Interviewer: How does a small helical binder grip a surface that mixes bulky tryptophans and aliphatic side chains with polar groups? That is the problem at this site on a bacterial DsrE/DsrF-like family protein.

The target sequence is MKILSIVETAYRATLEEQDDTILWLNHVLKNAGADISLLLCGSAVNYAARGQDATGLAFGARRQVHPPALDKDLDKMIGVGVTVYAVTEDMHDCGLAQDDVIGGLTLLARAEIPALFDRFDQVWHW

The starting binder, 64 residues long, is QRRRRRRRARRFLRALEQAYELLQELLEERARRDGDSETESAEKEILEEFEEIFDDFEELFLEQ

In silico complex, binder last:
Amino acid sequence: MKILSIVETAYRATLEEQDDTILWLNHVLKNAGADISLLLCGSAVNYAARGQDATGLAFGARRQVHPPALDKDLDKMIGVGVTVYAVTEDMHDCGLAQDDVIGGLTLLARAEIPALFDRFDQVWHW
Amino acid sequence: QRRRRRRRARRFLRALEQAYELLQELLEERARRDGDSETESAEKEILEEFEEIFDDFEELFLEQ
């Protein structure tokens, strides 16, 4: 059973200080033997921004409460075989160039999303 | 704005429920295969963390 997890929101209202819960849940499932892929769209493409380059992070003068470690979480998931798709138009809308994000992403045009869904048995939307 | 938050919360809760059900199935299958106490203990800890996330999410979203 092939599962695509769509991650569209950078933070959830109920877990404002916990922005990696969705990634953790999917990583745990992968380690338990699930066939899981991720699709980053909307503001969640910022999860892939490299921590050493903050140009893709739109926090302004606000102090970030938790470290920007989501890129490292994604690296680990890619390393264990999770395919991570990212929508190129959403990356552009967030000001992210290809050099601003981690390697190993599978870049996807927005128009390709319907065909992507056909390759999965279930689609989960977080 | 309140309607949009409720719709998103329901979507997230459904995804979380689907993920939890799959995790239970996968871990039960592994326990049947391996059957050792170390695997069973690690399985319990993961499921408890999932359940805490459910409780935290419901408490925060439903009280808004």
């Amino acid at each position: 059973m092939k599962i695509l997890s769509i991650v569209e929101t950078a933070y959830r209202a109920t877990l404002e200080e916990q922005d990696d819960t969705i990634l953790w849940l999917n990583h745990v499932l992968k380690n338990a033997g699930a066939d899981i892929s991720l699709l980053l769209c909307g503001s969640a493409v910022n999860y892939a921004a490299r921590g050493q380059d903050a140009t893709g992070l739109a926090f302004g003068a606000r102090r970030q409460v938790h470290p920007p470690a989501l890129d490292k979480d994604l690296d680990k998931m890619i390393g264990v075989g999770v395919t991570v798709y990212a929508v190129t138009e959403d990356m552009h809308d967030c000001g992210l160039a290809q050099d601003d994000v981690i390697g190993g992403l599978t870049l996807l045009a927005r128009a390709e999303i319907p065909a992507l869904f056909d390759r999965f048995d279930q689609v989960w939307h977080w | 704005q309140r309607r949009r938050r409720r719709r998103r919360a329901r979507r997230f809760l459904r995804a979380l429920e689907q993920a939890y059900e799959l995790l239970q199935e996968l871990l039960e299958e592994r326990a049947r295969r391996d059957g050792d106490s170390e695997t069973e203990s690690a399985e319990k800890e993961i499921l408890e963390e999932f359940e805490e996330i459910f409780d935290d999410f419901e408490e925060l979203f439903l009280e808004q």

Designer: Its first helix lies against target Trp124, Trp126, Leu25 and Leu29, and its second against target Thr21 and Trp24. Every structure and binding effect here is a computed estimate, not a measurement.

Interviewer: Binder Ala19 rests on target Trp124 and Trp126. What does p.Ala19Tyr do to binding?

Designer: It weakens predicted binding greatly, leaving no reliable bound arrangement. A phenol ring probably cannot fit where a methyl group sat.

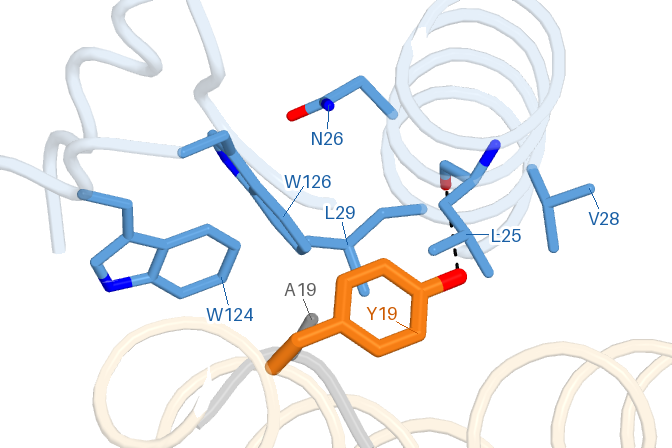
The p.Ala19Tyr swap near target Trp124 and Trp126, with the old side chain gray, the new one orange and target residues blue. Dashes in these pictures mark polar contacts in a single prediction; a bond that most other predictions lack is treated as absent in the text.

Interviewer: Besides Ala19, the binder has Leu22 on target Met1, Leu29 and Trp124, and Leu27 grazing target Ala32. Rate p.Ala19Gly/p.Leu22Ile/p.Leu27Ile: helps, hurts, or neutral?

Designer: It hurts badly in the prediction, with no dependable placement. Glycine and beta-branched isoleucine both suit helices less than the residues they replace, but I cannot single out a swap.

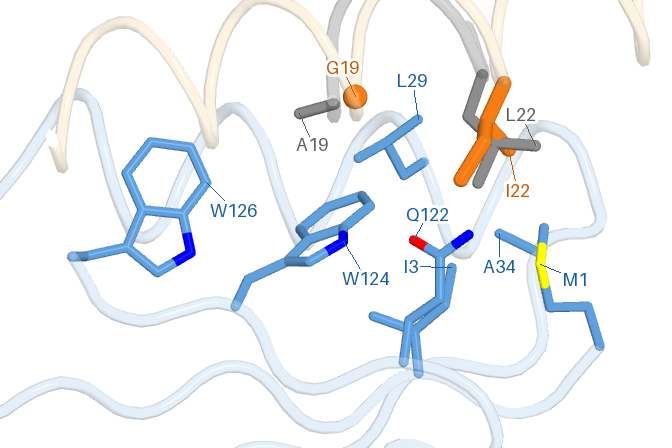
The p.Leu22Ile and p.Ala19Gly swaps near target Met1, Leu29, Trp124 and Trp126.

Interviewer: Binder Glu49 lies against target Trp24. Would ordering p.Glu49Arg give me a better binder than I have now?

Designer: No, a predicted equivalent, so the starting design stays. Arginine lies on the same ring, suggesting that charge matters little here.

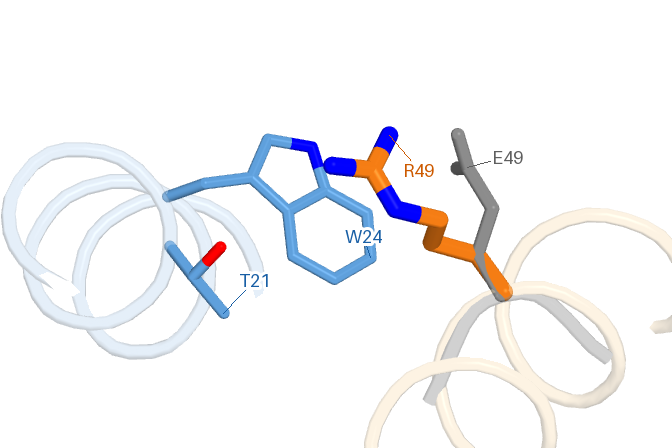
The p.Glu49Arg swap beside target Thr21 and Trp24.

Interviewer: Binder Leu23 contacts target Val28 and Leu29, and Glu49 is still on target Trp24. Does p.Leu23Glu/p.Glu49Ile reduce affinity?

Designer: Yes, predicted affinity falls sharply, and the binder finds no convincing position. I suspect the cost of burying a carboxylate against hydrocarbon, though isoleucine may contribute.

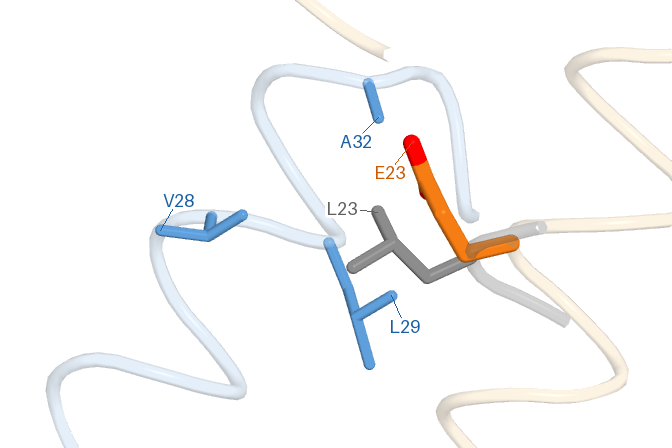
The p.Leu23Glu swap beside target Val28, Leu29 and Ala32.

Interviewer: Binder Ala15 touches target Trp126, Glu49 touches target Trp24, and Asp56 has no stable partner. What does p.Ala15Asn/p.Glu49Arg/p.Asp56Arg do?

Designer: It strengthens predicted binding, and this mutant becomes the running best. Asn15 keeps the ring contact and hydrogen-bonds to the backbone of target His125, while Arg56 forms a salt bridge with target Glu17. Arg49 was neutral alone, so those new polar contacts are the likelier explanation.

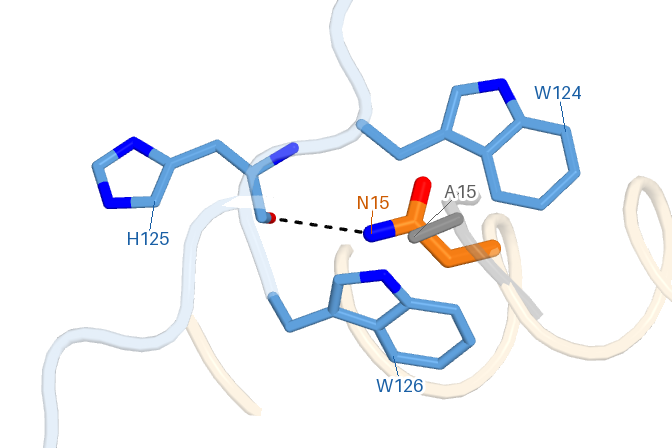
The p.Ala15Asn swap beside target Trp124, His125 and Trp126.

Interviewer: Binder Leu16 meets target Trp126, Gln18 bonds to target Gln122 and leans on Trp124, and Leu26 covers target Ala32 and Ala34. How do you rate p.Leu16Phe/p.Gln18Ala/p.Leu26Phe?

Designer: It hurts predicted binding. Phe16 shifts to target Leu25, Ala18 loses the hydrogen bond and most of its packing, and Phe26 adds target Gly33. The larger rings may disturb the fit, but the effects are entangled.

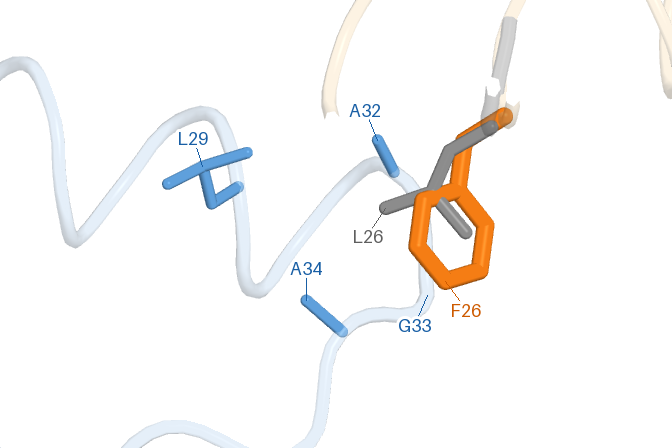
The p.Leu26Phe swap near target Ala32, Gly33 and Ala34.

Interviewer: Binder Ile46 sits on target Trp24, and Phe50 on target Leu25. Would p.Ile46Thr/p.Phe50Leu be a better binder to order?

Designer: Yes, a better one by prediction, and both swaps carry forward. Leu50 keeps its partner, while Thr46 only brushes target Trp24 and Val28. Smaller side chains may let the helix settle, though the contacts offer no clear explanation.

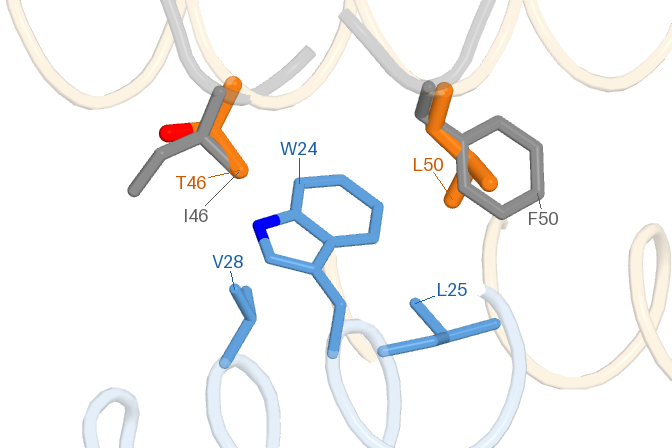
The p.Phe50Leu and p.Ile46Thr swaps beside target Trp24, Leu25 and Val28.

Interviewer: Binder Arg11 bonds to the backbone of target His125, Leu16 meets target Trp126, and Arg30 touches target Ala32. Does p.Arg11Ile/p.Leu16Ala/p.Arg30Met lower affinity?

Designer: Yes, computed affinity drops steeply. Met30 keeps its contact, but Ile11 cannot make the hydrogen bond and Ala16 scarcely reaches target Leu25 and Trp126. Lost hydrophobic packing is a plausible contributor.

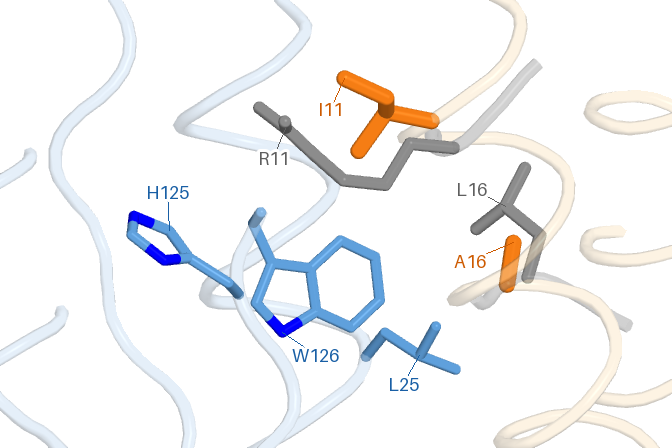
The p.Leu16Ala and p.Arg11Ile swaps near target Leu25, His125 and Trp126.

Interviewer: Binder Ala19 now touches target Leu25 and Trp124, loop residue Glu40 has no lasting contact, and Phe57 lies on target Gln18 and Thr21. What does p.Ala19Gly/p.Glu40Lys/p.Phe57Asn do?

Designer: It strengthens modelled binding, giving a new running best. Gly19 and Asn57 make only light contact and Lys40 no steady one, but binder Phe12 gains target Thr21 and binder Leu50 gains target Trp24. Removing bulk may allow closer seating. Glycine at 19 is evidently acceptable in this company.

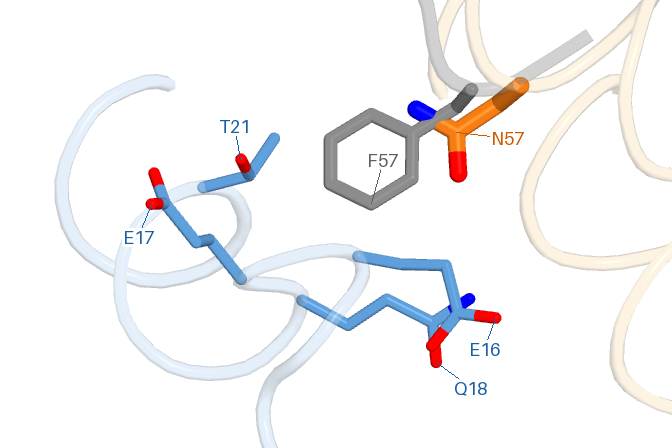
The p.Phe57Asn swap near target Glu17, Gln18 and Thr21.

Interviewer: Binder Leu27 just grazes target Ala32. Does p.Leu27Ser help, hurt, or neither?

Designer: It hurts, according to the prediction. Serine loses that contact, and hydrogen bonds disappear from binder Gln18 to target Gln122 and from binder Arg30 to the backbone of target Asn31. Leucine may have steadied this end of the helix.

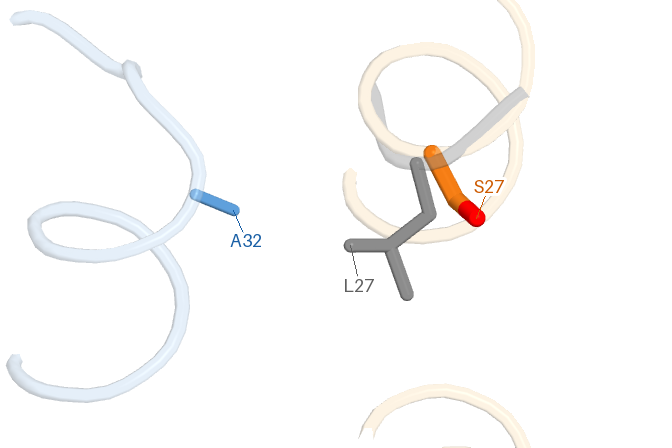
The p.Leu27Ser swap near target Ala32.

Interviewer: Binder Phe12 nestles among target Gln18, Thr21, Ile22 and Trp126. Binder Leu16 is on target Trp126, and Leu26 on target Ala32 and Ala34. Would ordering p.Phe12Gly/p.Leu16Tyr/p.Leu26Phe get me a better binder?

Designer: No, a far worse one in the prediction. Tyr16 and Phe26 touch more of the target, but Gly12 retains only faint contact with target Trp126. An emptied pocket and crowding rings could both contribute.

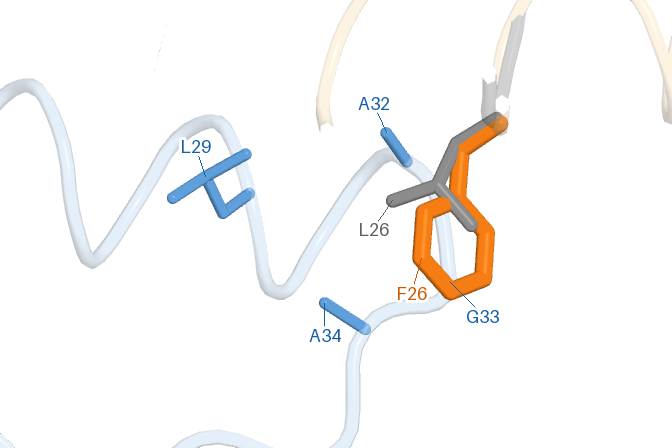
The p.Leu26Phe swap beside target Leu29, Ala32, Gly33 and Ala34.

Interviewer: Take binder Leu27 again, at the edge of target Ala32. Does p.Leu27Tyr reduce affinity?

Designer: No, predicted affinity increases, and this becomes the running best. Tyrosine packs properly against target Ala32, and binder Asn57 gains a hydrogen bond to target Gln18. The ring probably covers surface that leucine hardly reached and serine missed.

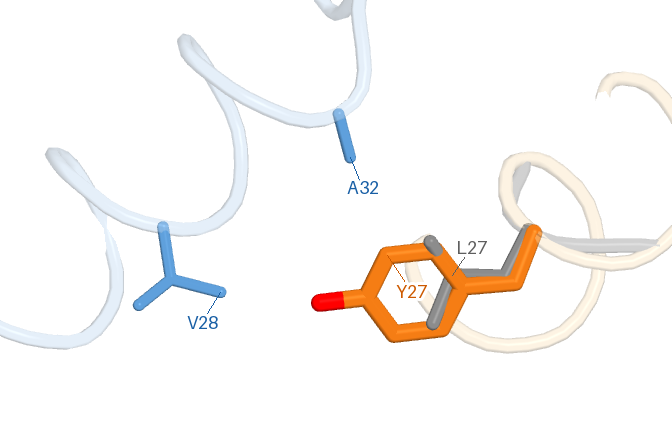
The p.Leu27Tyr swap beside target Val28 and Ala32.

Interviewer: Binder Phe12 fills its pocket by target Ile22 and Trp126, Arg49 lies on target Trp24, and Arg56 no longer has a steady partner. What does p.Phe12Asn/p.Arg49Tyr/p.Arg56His do?

Designer: Nothing notable; predicted binding holds, and the running best stays. Asn12 keeps target Trp126 and hydrogen-bonds to target Tyr11, perhaps offsetting lost packing. Tyr49 stays on the tryptophan, and His56 remains unpaired.

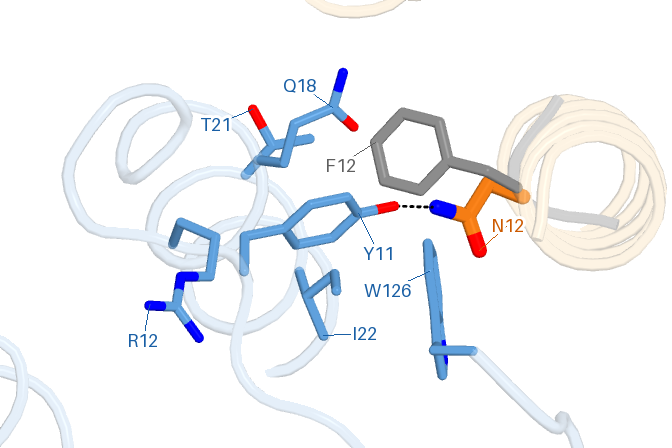
The p.Phe12Asn swap near target Tyr11, Ile22 and Trp126.

Interviewer: Binder Gln18 bonds to target Gln122 and rests on target Trp124. How does p.Gln18Asp rate?

Designer: Neutral in the prediction, so it isn't kept. Aspartate retains the ring contact without the hydrogen bond, which suggests that bond is dispensable.

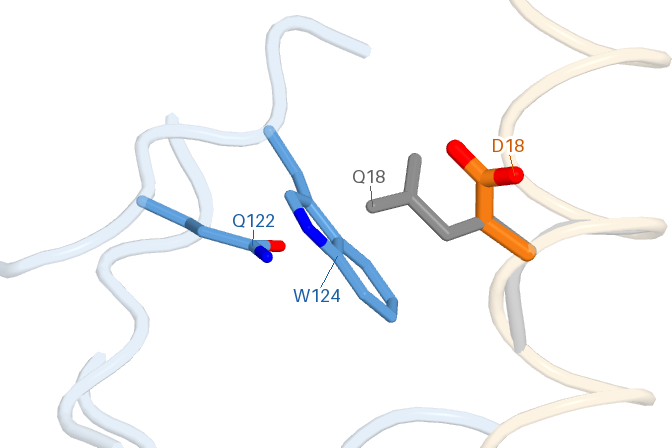
The p.Gln18Asp swap beside target Gln122 and Trp124.

Interviewer: With binder Gln18 on those same partners and Arg49 on target Trp24, would p.Gln18His/p.Arg49Asn be a better order?

Designer: No, it is expected to be equivalent. His18 packs against target Trp124, while Asn49 only skims target Trp24. Both positions seem tolerant.

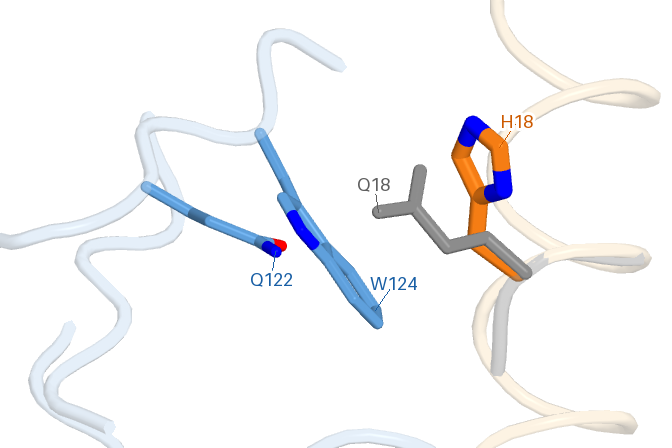
The p.Gln18His swap beside target Gln122 and Trp124.

Interviewer: Binder Arg11 packs against target His125 and bonds to its backbone, while Gln18 meets target Gln122 and Trp124. Does p.Arg11Asn/p.Gln18Trp reduce affinity?

Designer: No, predicted affinity seems steady, and neither swap is kept. Both hydrogen bonds go, though Trp18 still lies on target Trp124. Arginine's bond looks optional, unless the tryptophan compensates.

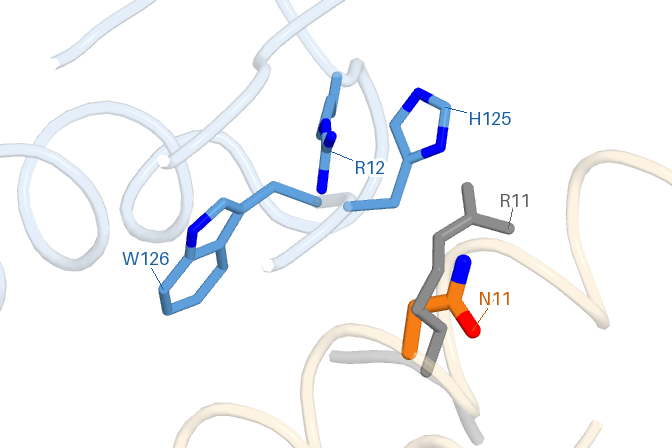
The p.Arg11Asn swap near target Arg12, His125 and Trp126.

Interviewer: Binder Gln18 has those same contacts, Gly19 lightly touches target Leu25, Leu29 and Trp124, and Asn57 bonds to target Gln18. What does p.Gln18Leu/p.Gly19Val/p.Asn57Tyr do?

Designer: It weakens predicted binding. Leu18 and Tyr57 pack without hydrogen bonds. Val19 presses on its three neighbours and target Trp126, while binder Leu16 loses target Trp126 and binder Leu22 loses target Trp124. Valine may act as a wedge, consistent with tyrosine's effect there, though it isn't tested alone.

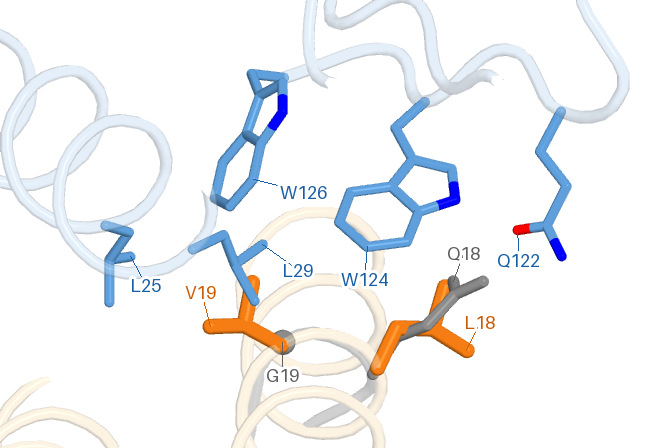
The p.Gly19Val and p.Gln18Leu swaps near target Leu25, Leu29, Trp124 and Trp126.

Interviewer: Which design comes out best overall?

Designer: The one carrying p.Ala15Asn/p.Ala19Gly/p.Leu27Tyr/p.Glu40Lys/p.Ile46Thr/p.Glu49Arg/p.Phe50Leu/p.Asp56Arg/p.Phe57Asn. It is predicted to bind far better than the start, with a confidently modelled interface.

Its sequence is QRRRRRRRARRFLRNLEQGYELLQELYEERARRDGDSETKSAEKETLERLEEIFDRNEELFLEQ

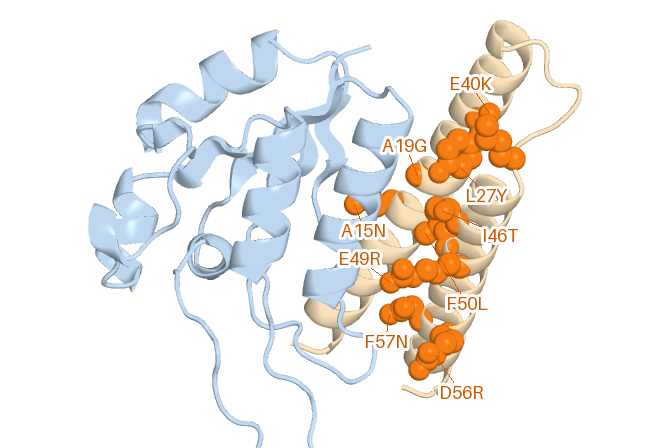
The final complex, with the target pale blue, the binder pale orange and side chains that differ from the start as orange spheres.

Interviewer: What does this target want from a binder?

Designer: The predictions favor leucines at binder positions 16, 22, 23 and 26, covering target Trp126, Trp124, Val28, Leu29 and Ala32, with Leu50 and Ile53 on target Trp24. That evidence comes from contacts and combined swaps. Clearer, from single swaps, are the preference for tyrosine at binder 27 and its rejection at 19, where glycine or alanine fits.

The favored design also has asparagines at binder 15 and 57, bonding to the backbone of target His125 and to target Gln18. Binder 12 takes phenylalanine, or possibly asparagine, while 11, 18 and 49 allow variety. The predictions argue against bulk at binder 19 and serine at 27 and, less certainly, against charge at 23, glycine at 12, alanine at 16, or aromatic rings at 16 and 26.